Binder design against a Bradyrhizobium cyclic nucleotide-binding domain-containing protein

The target was a cyclic nucleotide-binding domain-containing protein from Bradyrhizobium.

Target sequence: MTFEPGNAKTAVQSAWKGLDRRVFPAGATIFAEGELGTIAYILLRGDVTIFVGYGTAQQRALTELKPGQMFGVHALMAGAQRAASAFTKGGCELLAVSEEKLKQKLDEADPFLRYWVDYLSKRIIDLSTQ

Starting binder sequence: SSASLSPEQRREILETLSELLGEIISLISKLQAIAAEEEEEEEEEEDEEEEAAALWAQIMSKIATANKLLEILEASQ

Predicted structure:
């Protein structure tokens, strides 16, 4: 079993230099469905849950993120509205990832893996505009 | 192909794909961090090779999952 909350923060900050740190208190909404978003986030510490229908009777949790995971990528890649809400129950510390920083990081990646990232993001965008 | 998807079902699959893409990018960044450690003279080549192979396997598994979800969305068009 690998448990690395503190290790994940150190590794993420080492891998993603020069990003703005954001802190959200317990009970905060990080972003809401329908908002325009041009920033993705990486979870450094704390908790984040992704919901659809947040704040309604039909609210449903889709996933709980682990430290080190990036989220909000769809709005960043598509330049579009958030498709879901992100919420923190206990509070969290995040890194903000701009489109420019994401591109810089991916330019350094193995070309085969970069191809798959580009392919998947394009397909997601194309299917989102349906 | 599957029957029609509701707008809510499409949204959930698209959000799952977005999150999966984020996971893939996070794993790629871990591979990049391993490469940077080679400059730190970490002599554990075998351990680094095993870690990198595990990360590659995880990335490829998540890509495969993402492609399956894309097929579901495409079949519902």
């Amino acid at each position: 079993m690998t448990f690395e909350p503190g290790n994940a923060k150190t590794a993420v900050q080492s891998a993603w230099k020069g990003l703005d740190r954001r802190v959200f208190p317990a009970g905060a909404t990080i972003f809401a469905e329908g908002e325009l978003g041009t920033i993705a986030y990486i979870l450094l510490r704390g908790d984040v849950t992704i919901f659809v229908g947040y704040g309604t009777a039909q609210q449903r949790a889709l996933t709980e993120l682990k430290p080190g995971q990036m989220f909000g990528v769809h709005a960043l890649m598509a330049g579009a509205q958030r498709a879901a809400s992100a919420f923190t129950k206990g509070g969290c510390e995040l890194l903000a990832v701009s489109e420019e920083k994401l591109k810089q990081k991916l330019d350094e990646a193995d070309p085969f893996l970069r191809y798959w990232v580009d392919y998947l993001s394009k397909r997601i965008i194309d299917l989102s505009t349906q | 192909s599957s029957a029609s998807l509701s707008p809510e079902q499409r949204r959930e699959i698209l959000e799952t794909l977005s999150e999966l893409l984020g996971e893939i990018i996070s794993l790629i960044s871990k591979l990049q961090a391993i490469a940077a450690e080679e400059e730190e003279e970490e002599e554990e080549e075998e351990d680094e090779e095993e870690e990198a192979a595990a990360l590659w396997a995880q990335i490829m598994s998540k890509i495969a999952t993402a492609n399956k979800l894309l097929e579901i969305l495409e079949a519902s068009q």

All structures and binding effects described here were predicted by computation, and none was measured.

Trial 1. The starting design received p.Ala66Gln and p.Glu74Ile, both in its second helix, and predicted affinity fell sharply. Binder Gln66 lay against target Leu120 as alanine had, but Ile74 only grazed target Arg123, with which glutamate had formed a salt bridge. Losing that charge pair was a plausible cause, although the two mutations were not tested apart. The starting sequence remained the working design.

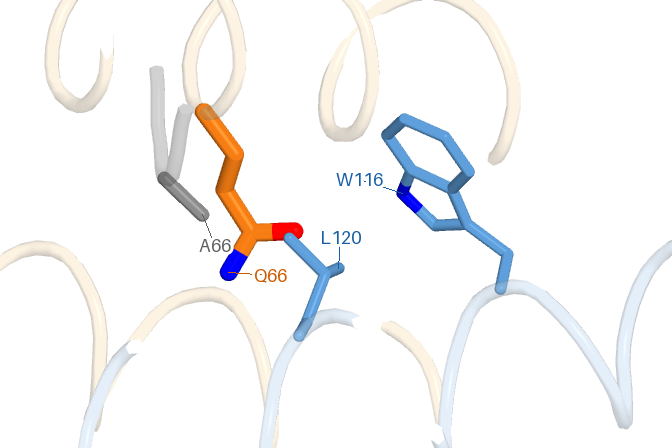
The p.Ala66Gln site is shown with target Trp116 and Leu120, with the old side chain gray, the new one orange and target residues blue. In every panel, a dashed line is a polar contact in that particular model; only those that persist from model to model count as bonds in the text.

Trial 2. With p.Gln32Val in the first helix and p.Ile59Tyr in the second, predicted affinity dropped steeply. Binder Gln32 had hydrogen-bonded to the backbone of target Lys105 and Glu108, while binder Ile59 had rested on target Leu113. Valine's side chain cannot make those bonds, and tyrosine may have been too bulky, but the mutant could not be placed reliably enough to check either idea. Neither mutation was kept.

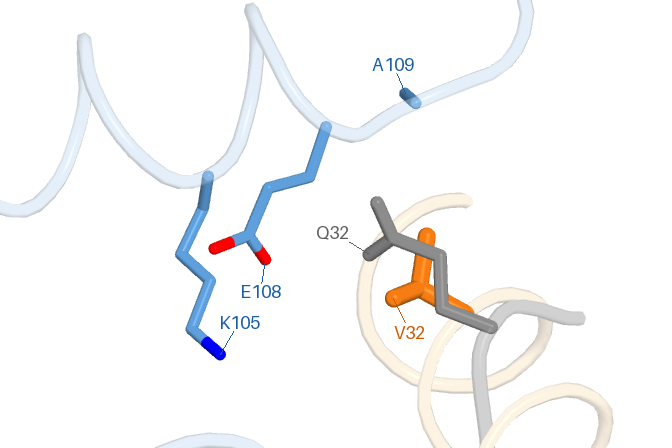
The p.Gln32Val site is shown with target Lys105, Glu108 and Ala109.

Trial 3. The pair p.Ser29Ala and p.Glu71Asp raised predicted affinity. In the first helix, Ala29 kept serine's contact with target Trp16 and added target Lys105, suggesting that a methyl group suited the aromatic ring and the lysine's hydrocarbon stem. In the second, Asp71 formed a salt bridge with target Arg123, whereas the longer glutamate had lacked a stable partner. Either could have supplied the gain, and both entered the working design.

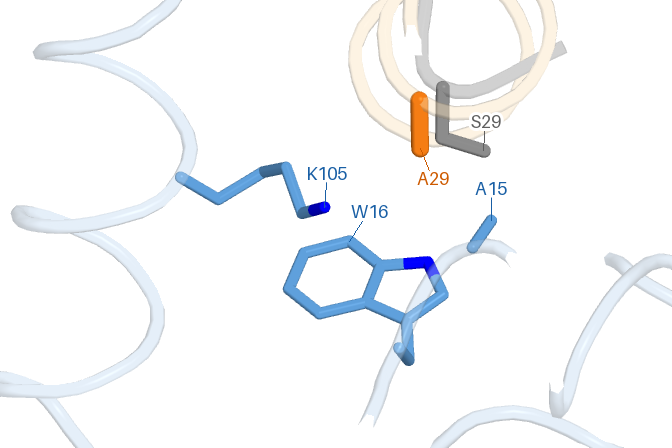
Target Ala15, Trp16 and Lys105 are drawn around p.Ser29Ala.

Trial 4. Combining p.Ile25Lys, p.Ala29Trp, p.Leu70Gln and p.Gln77Val brought a large fall in predicted affinity, and the set was discarded. No dependable bound structure emerged. Binder Ile25 had nestled among target Trp16, Met70, Leu102, Leu106 and Val117, a nonpolar cluster where a charge was probably costly. Tryptophan may also have overfilled the space by target Trp16 and Lys105. The other mutations removed a leucine that touched target Arg123, Ile124 and Leu127 and a glutamine that hydrogen-bonded to target Gln130.

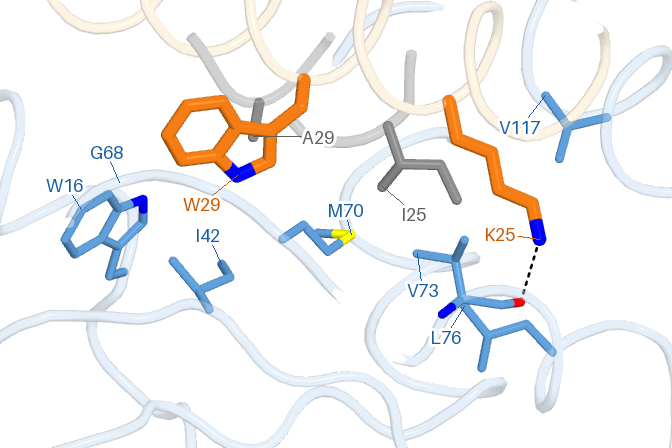
The p.Ile25Lys and p.Ala29Trp sites appear with target residues including Trp16, Met70 and Val117.

Trial 5. After p.Glu15Asn, p.Ser18Phe, p.Ser26Asn and p.Leu70Ala, predicted affinity rose. On the first helix, Asn15 stayed against target Leu62 and exchanged contact with target Ala84 for a hydrogen bond to target Thr63. Binder Phe18 covered target Val73, His74 and Ile124, where serine had only skimmed the first two, probably burying more nonpolar surface. Binder Asn26 kept the bond to target Gly68's backbone, touched target Met70 instead of bonding to its backbone, and added a hydrogen bond to target Trp16. Binder Ala70 retained only the contact with target Arg123. All four joined the working design, their individual contributions unresolved.

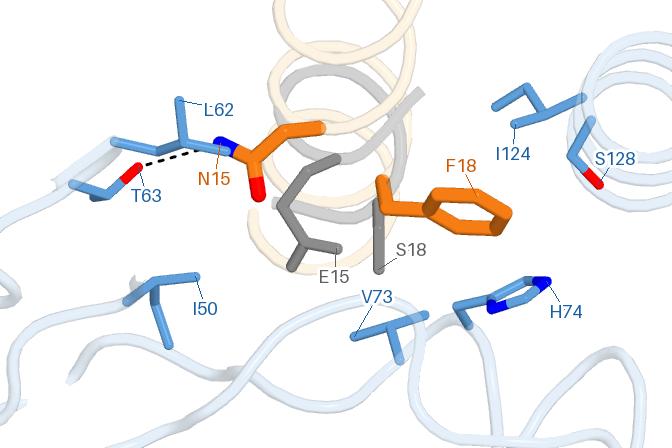
Target residues including Leu62, Thr63, Val73, His74 and Ile124 accompany p.Glu15Asn and p.Ser18Phe.

Trial 6. The mutations p.Leu17Tyr, p.Ala33Leu, p.Met60Phe and p.Ala70Gln lowered predicted affinity and were not retained. Binder Tyr17 kept target Ile124 and reached target Leu120, hydrogen-bonding to its backbone. Binder Leu33 added target Ser14, Gln70 added target Leu127, and Phe60 stayed on target Phe112. Elsewhere, however, binder Leu14, Trp56 and Asn67 lost interactions with target Leu127, Phe112 and Arg123, respectively. The larger side chains may have gained their contacts at the expense of existing ones.

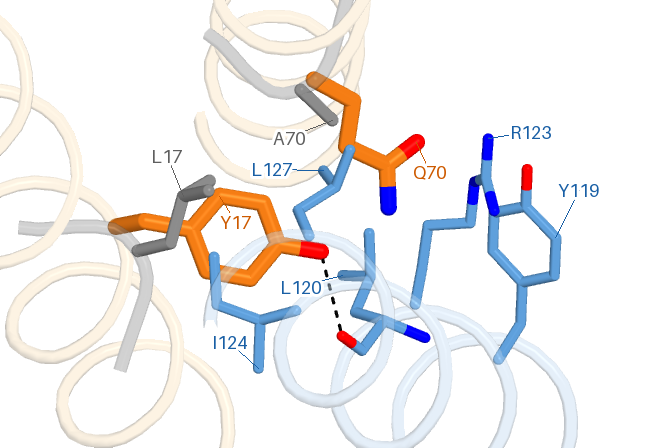
The p.Ala70Gln and p.Leu17Tyr sites appear with target Tyr119, Leu120, Arg123, Ile124 and Leu127.

Trial 7. When p.Arg11Trp, p.Ile59Leu, p.Asn67Tyr and p.Asp71Glu were introduced, predicted affinity fell heavily. Binder Trp11 touched target Val52, Leu62 and Ala83 but gave up arginine's salt bridge to target Glu33. Binder Tyr67 traded a hydrogen bond with target Arg123 for contacts with target Trp116, Tyr119 and Leu120, and binder Glu71 lost the salt bridge to that arginine. Binder Leu59 still met target Leu113. Added aromatic contact apparently did not repay the lost polar interactions, and the working design stood.

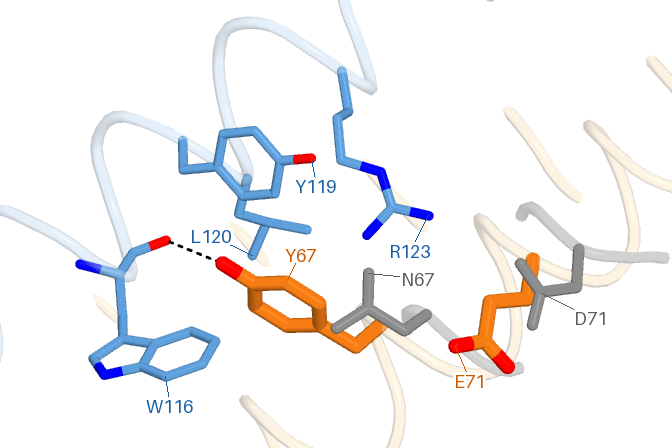
Target Trp116, Tyr119, Leu120 and Arg123 are drawn beside p.Asn67Tyr and p.Asp71Glu.

Trial 8. Together, p.Arg11Leu, p.Phe18Met, p.Leu21Arg and p.Ile28Trp greatly reduced predicted affinity, so none was adopted. Binder Leu11 lost the salt bridge to target Glu33, and Met18 lost target Val73. Binder Arg21 hydrogen-bonded to target Ser121 but left target Val73 and Ile124, bringing charge to a largely nonpolar site. Binder Trp28 spread beyond target Leu113 to target Trp16, Lys105, Leu106 and Asp110. The binder shifted on the target, perhaps to accommodate the extra bulk and charge.

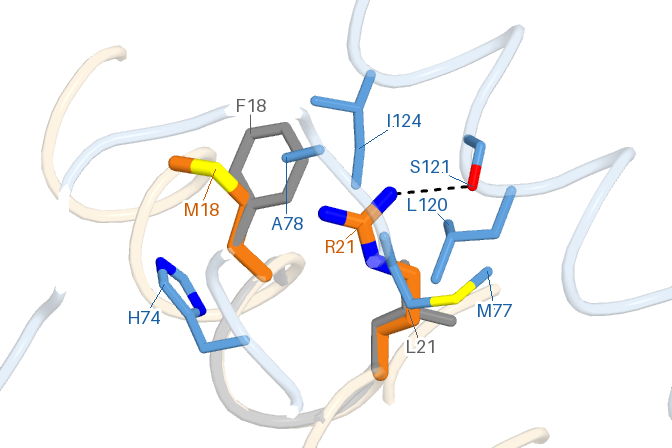
With the old binder overlaid on the new pose, p.Leu21Arg and p.Phe18Met appear near target His74, Met77, Leu120, Ser121 and Ile124.

Trial 9. With p.Phe18Tyr and p.Ala70Asn, predicted affinity fell, leaving the working design unchanged. Binder Tyr18 held target His74 and Ile124 but lost target Val73. Binder Asn70 added target Leu127, while nearby Asn67 lost its hydrogen bond to target Arg123. Both mutations put polar groups at the interface without new hydrogen bonds to the target, which may have been the cost.

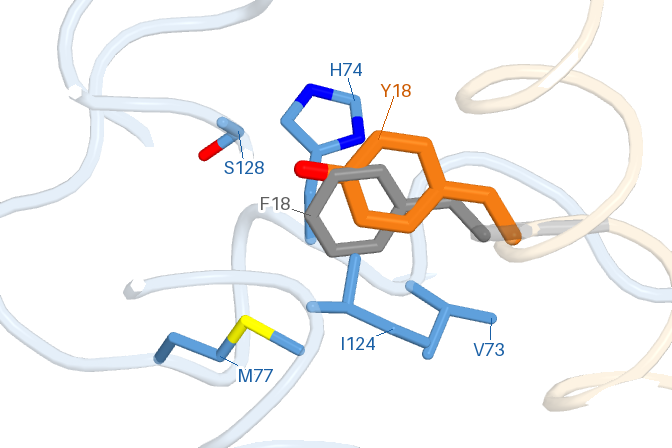
The p.Phe18Tyr site is shown with target Val73, His74, Met77, Ile124 and Ser128.

Trial 10. Introducing p.Asn15Leu and p.Ala70Leu left predicted affinity essentially level. Binder Leu15 exchanged target Leu62 and Thr63 for target Ala83, and Leu70 reached target Ile124 as well as Arg123. Binder Glu8 gained a salt bridge to target Arg60. Binder Asn67 again lost its bond to target Arg123, so that bond seemed dispensable when other contacts compensated. The mutations were not carried forward.

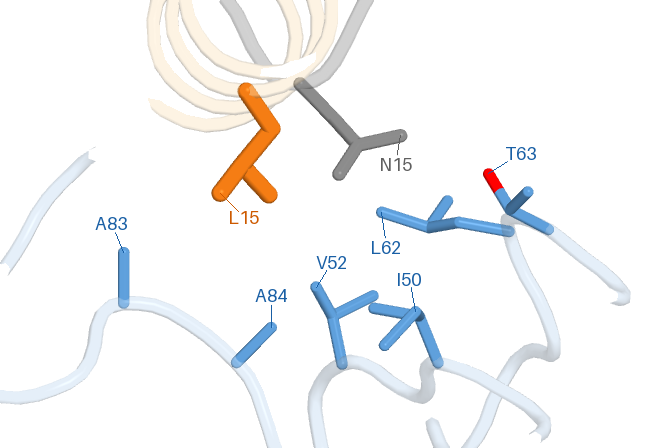
Target residues including Leu62, Thr63 and Ala83 are drawn around p.Asn15Leu.

Trial 11. The pair p.Glu23Gln and p.Gln32Met sent predicted affinity far down and was rejected. Binder position 23 lost only a marginal contact with target Gln69. Binder Met32 lay along target Lys105, Glu108 and Ala109 but lacked glutamine's hydrogen bonds to the backbone there. The missing amide was therefore the likelier cause, though it was not isolated.

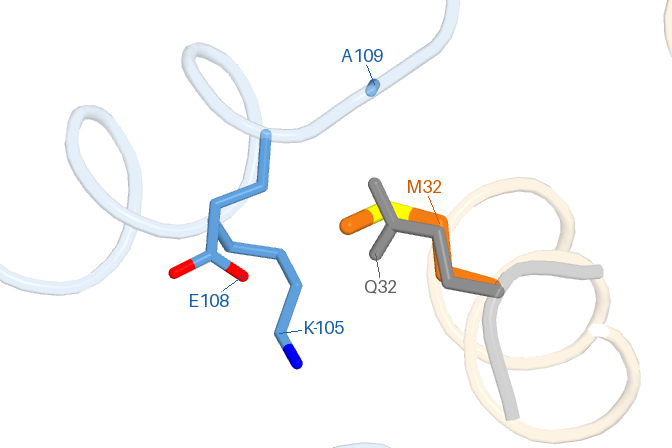
The p.Gln32Met site appears with target Lys105, Glu108 and Ala109.

Trial 12. After p.Ala29Leu and p.Gln77Asn, predicted affinity declined, and neither was kept. Binder Leu29 still touched target Trp16 and Lys105 but lost target Ala15, and binder Gln32 lost its bond to target Glu108's backbone. At the binder's end, Asn77 preserved the hydrogen bond to target Gln130 with less surface contact. Leucine may have been too large to let the first helix sit closely.

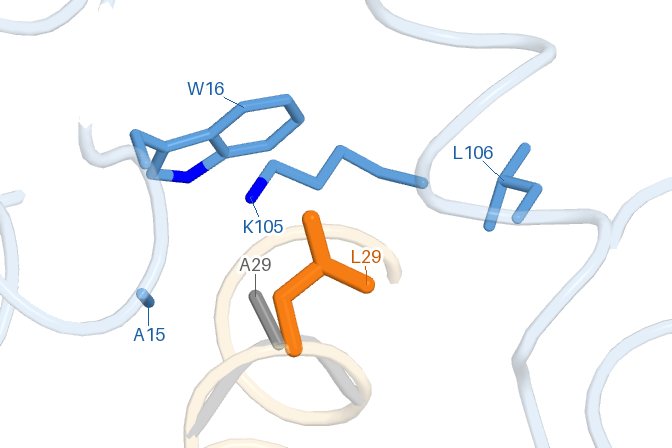
Target Ala15, Trp16, Lys105 and Leu106 are shown around p.Ala29Leu.

Trial 13. The mutations p.Gln32Asn and p.Ala70Arg produced a fall in predicted affinity. The binder's shorter Asn32 bonded to the backbone of target Lys105 but no longer to that of target Glu108. Binder Arg70 touched target Arg123, as alanine had, now bringing like charges together. Either reduced reach or repulsion could explain the result, and both mutations were dropped.

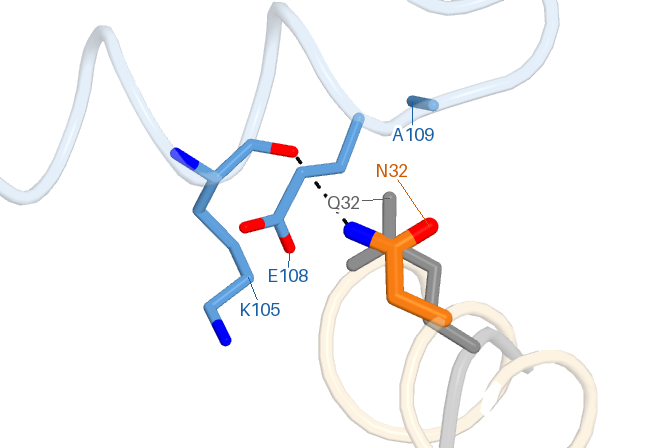
The p.Gln32Asn site is drawn beside target Lys105, Glu108 and Ala109.

Trial 14. Pairing p.Phe18Tyr with p.Ile63Pro cut predicted affinity severely. Binder Tyr18 this time kept all of phenylalanine's partners and added target Ala83, whereas Pro63 lost isoleucine's hold on target Trp116 and Leu120. Proline also interrupts a helix's backbone hydrogen bonds, making it the stronger suspect. The working design stayed as it was.

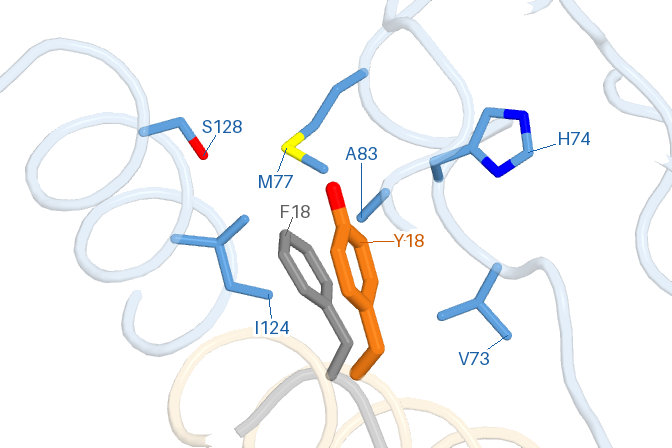
Target residues including Val73, His74, Ala83 and Ile124 accompany p.Phe18Tyr.

Trial 15. With p.Leu14Phe, p.Phe18Glu, p.Gly22Ala and p.Asn67Gln, predicted affinity hardly moved, and the set was not adopted. Binder Glu18 retained only target His74. However, binder Phe14 picked up target Ile124, Ala22 settled on target Met70 and Val73 where glycine had scarcely reached, and Gln67 added target Trp116 and Leu120 while still bonding to target Arg123. These gains may have offset the loss of the ring at position 18.

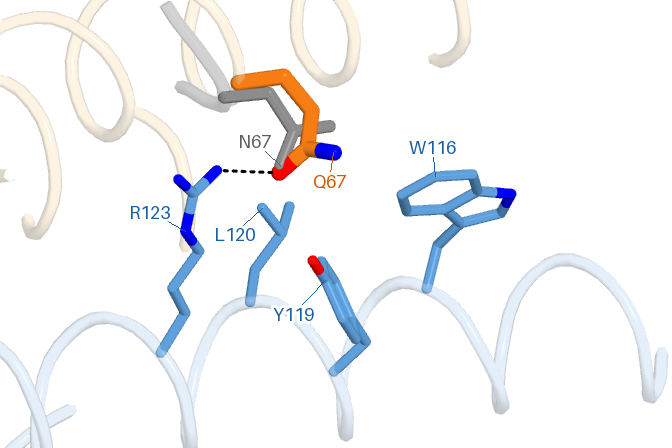
The p.Asn67Gln site appears with target Trp116, Tyr119, Leu120 and Arg123.

Trial 16. The set p.Leu31Val, p.Glu37Gln, p.Ala70His and p.Glu74Ser caused a steep fall in predicted affinity and was discarded. Binder positions 31 and 37 lost faint contacts with target Leu113 and Ser14. Binder His70 and Ser74 both hydrogen-bonded to target Arg123, but Glu74's salt bridge to it and contact with target Leu127 disappeared. As in trial 1, the result suggested that the acid mattered, without isolating it.

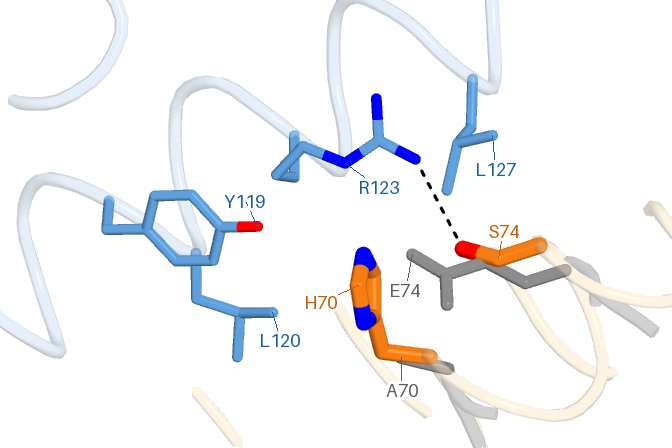
With the old binder overlaid on the new pose, p.Ala70His and p.Glu74Ser appear beside target Tyr119, Leu120, Arg123 and Leu127.

Trial 17. When p.Leu17Trp and p.Met60Ile were made, predicted affinity fell, and neither was retained. Binder Trp17 touched target Leu120 in addition to Ile124, while Ile60 only brushed target Phe112, on which methionine had rested. Binder Leu14, Leu21 and Ile25 lost target Leu127, Ser121 and Val117, respectively. As in trial 6, a large ring at position 17 may have unsettled its neighbours.

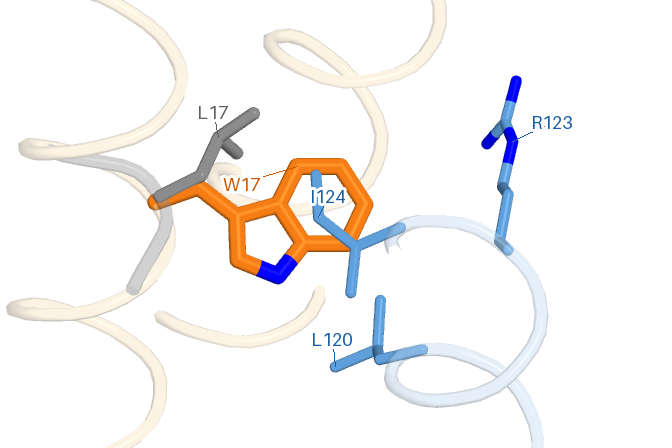
Target Leu120, Arg123 and Ile124 are drawn around p.Leu17Trp.

The best design by predicted affinity came from trial 5 and had a confidently modelled interface. It differed from the start by p.Glu15Asn, p.Ser18Phe, p.Ser26Asn, p.Ser29Ala, p.Leu70Ala and p.Glu71Asp.

Final binder sequence: SSASLSPEQRREILNTLFELLGEIINLIAKLQAIAAEEEEEEEEEEDEEEEAAALWAQIMSKIATANKLADILEASQ

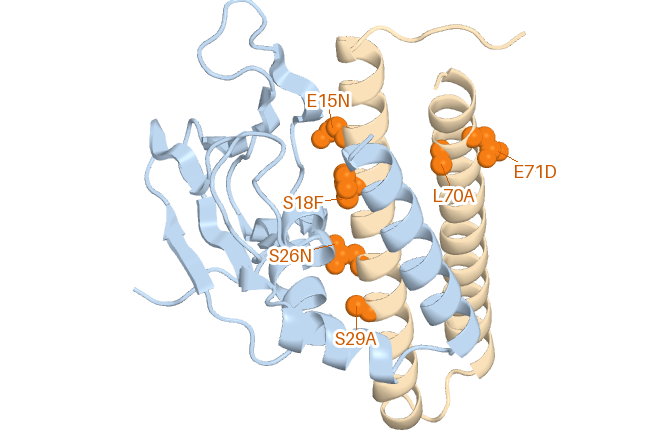
The final complex is shown with the target pale blue, the binder pale orange and the side chains that differ from the start as orange spheres.

Because mutations always came in groups, preferences at single positions remained inferences. The predictions favored an aliphatic binder core: Leu17 and Leu21 by target Ile124, Ile25 by target Trp16 and Val117, Ile28 and Ile59 on target Leu113, and Ile63 on target Trp116 and Leu120. Binder Phe18 suited target Val73 and His74, though it appeared replaceable when other contacts grew. Alanine suited binder position 29, and alanine or leucine position 70.

Around that core, the predictions favored binder Gln32 bonding to the backbone of target Lys105 and Glu108, Asn26 bonding to target Trp16 and Gly68, Arg11 opposite target Glu33, and Asp71 and Glu74 opposite target Arg123. They disfavored designs that removed those salt bridges or replaced Gln32, and those with positive charge at binder positions 21, 25 or 70, extra bulk at 17, 28 or 29, or proline at 63.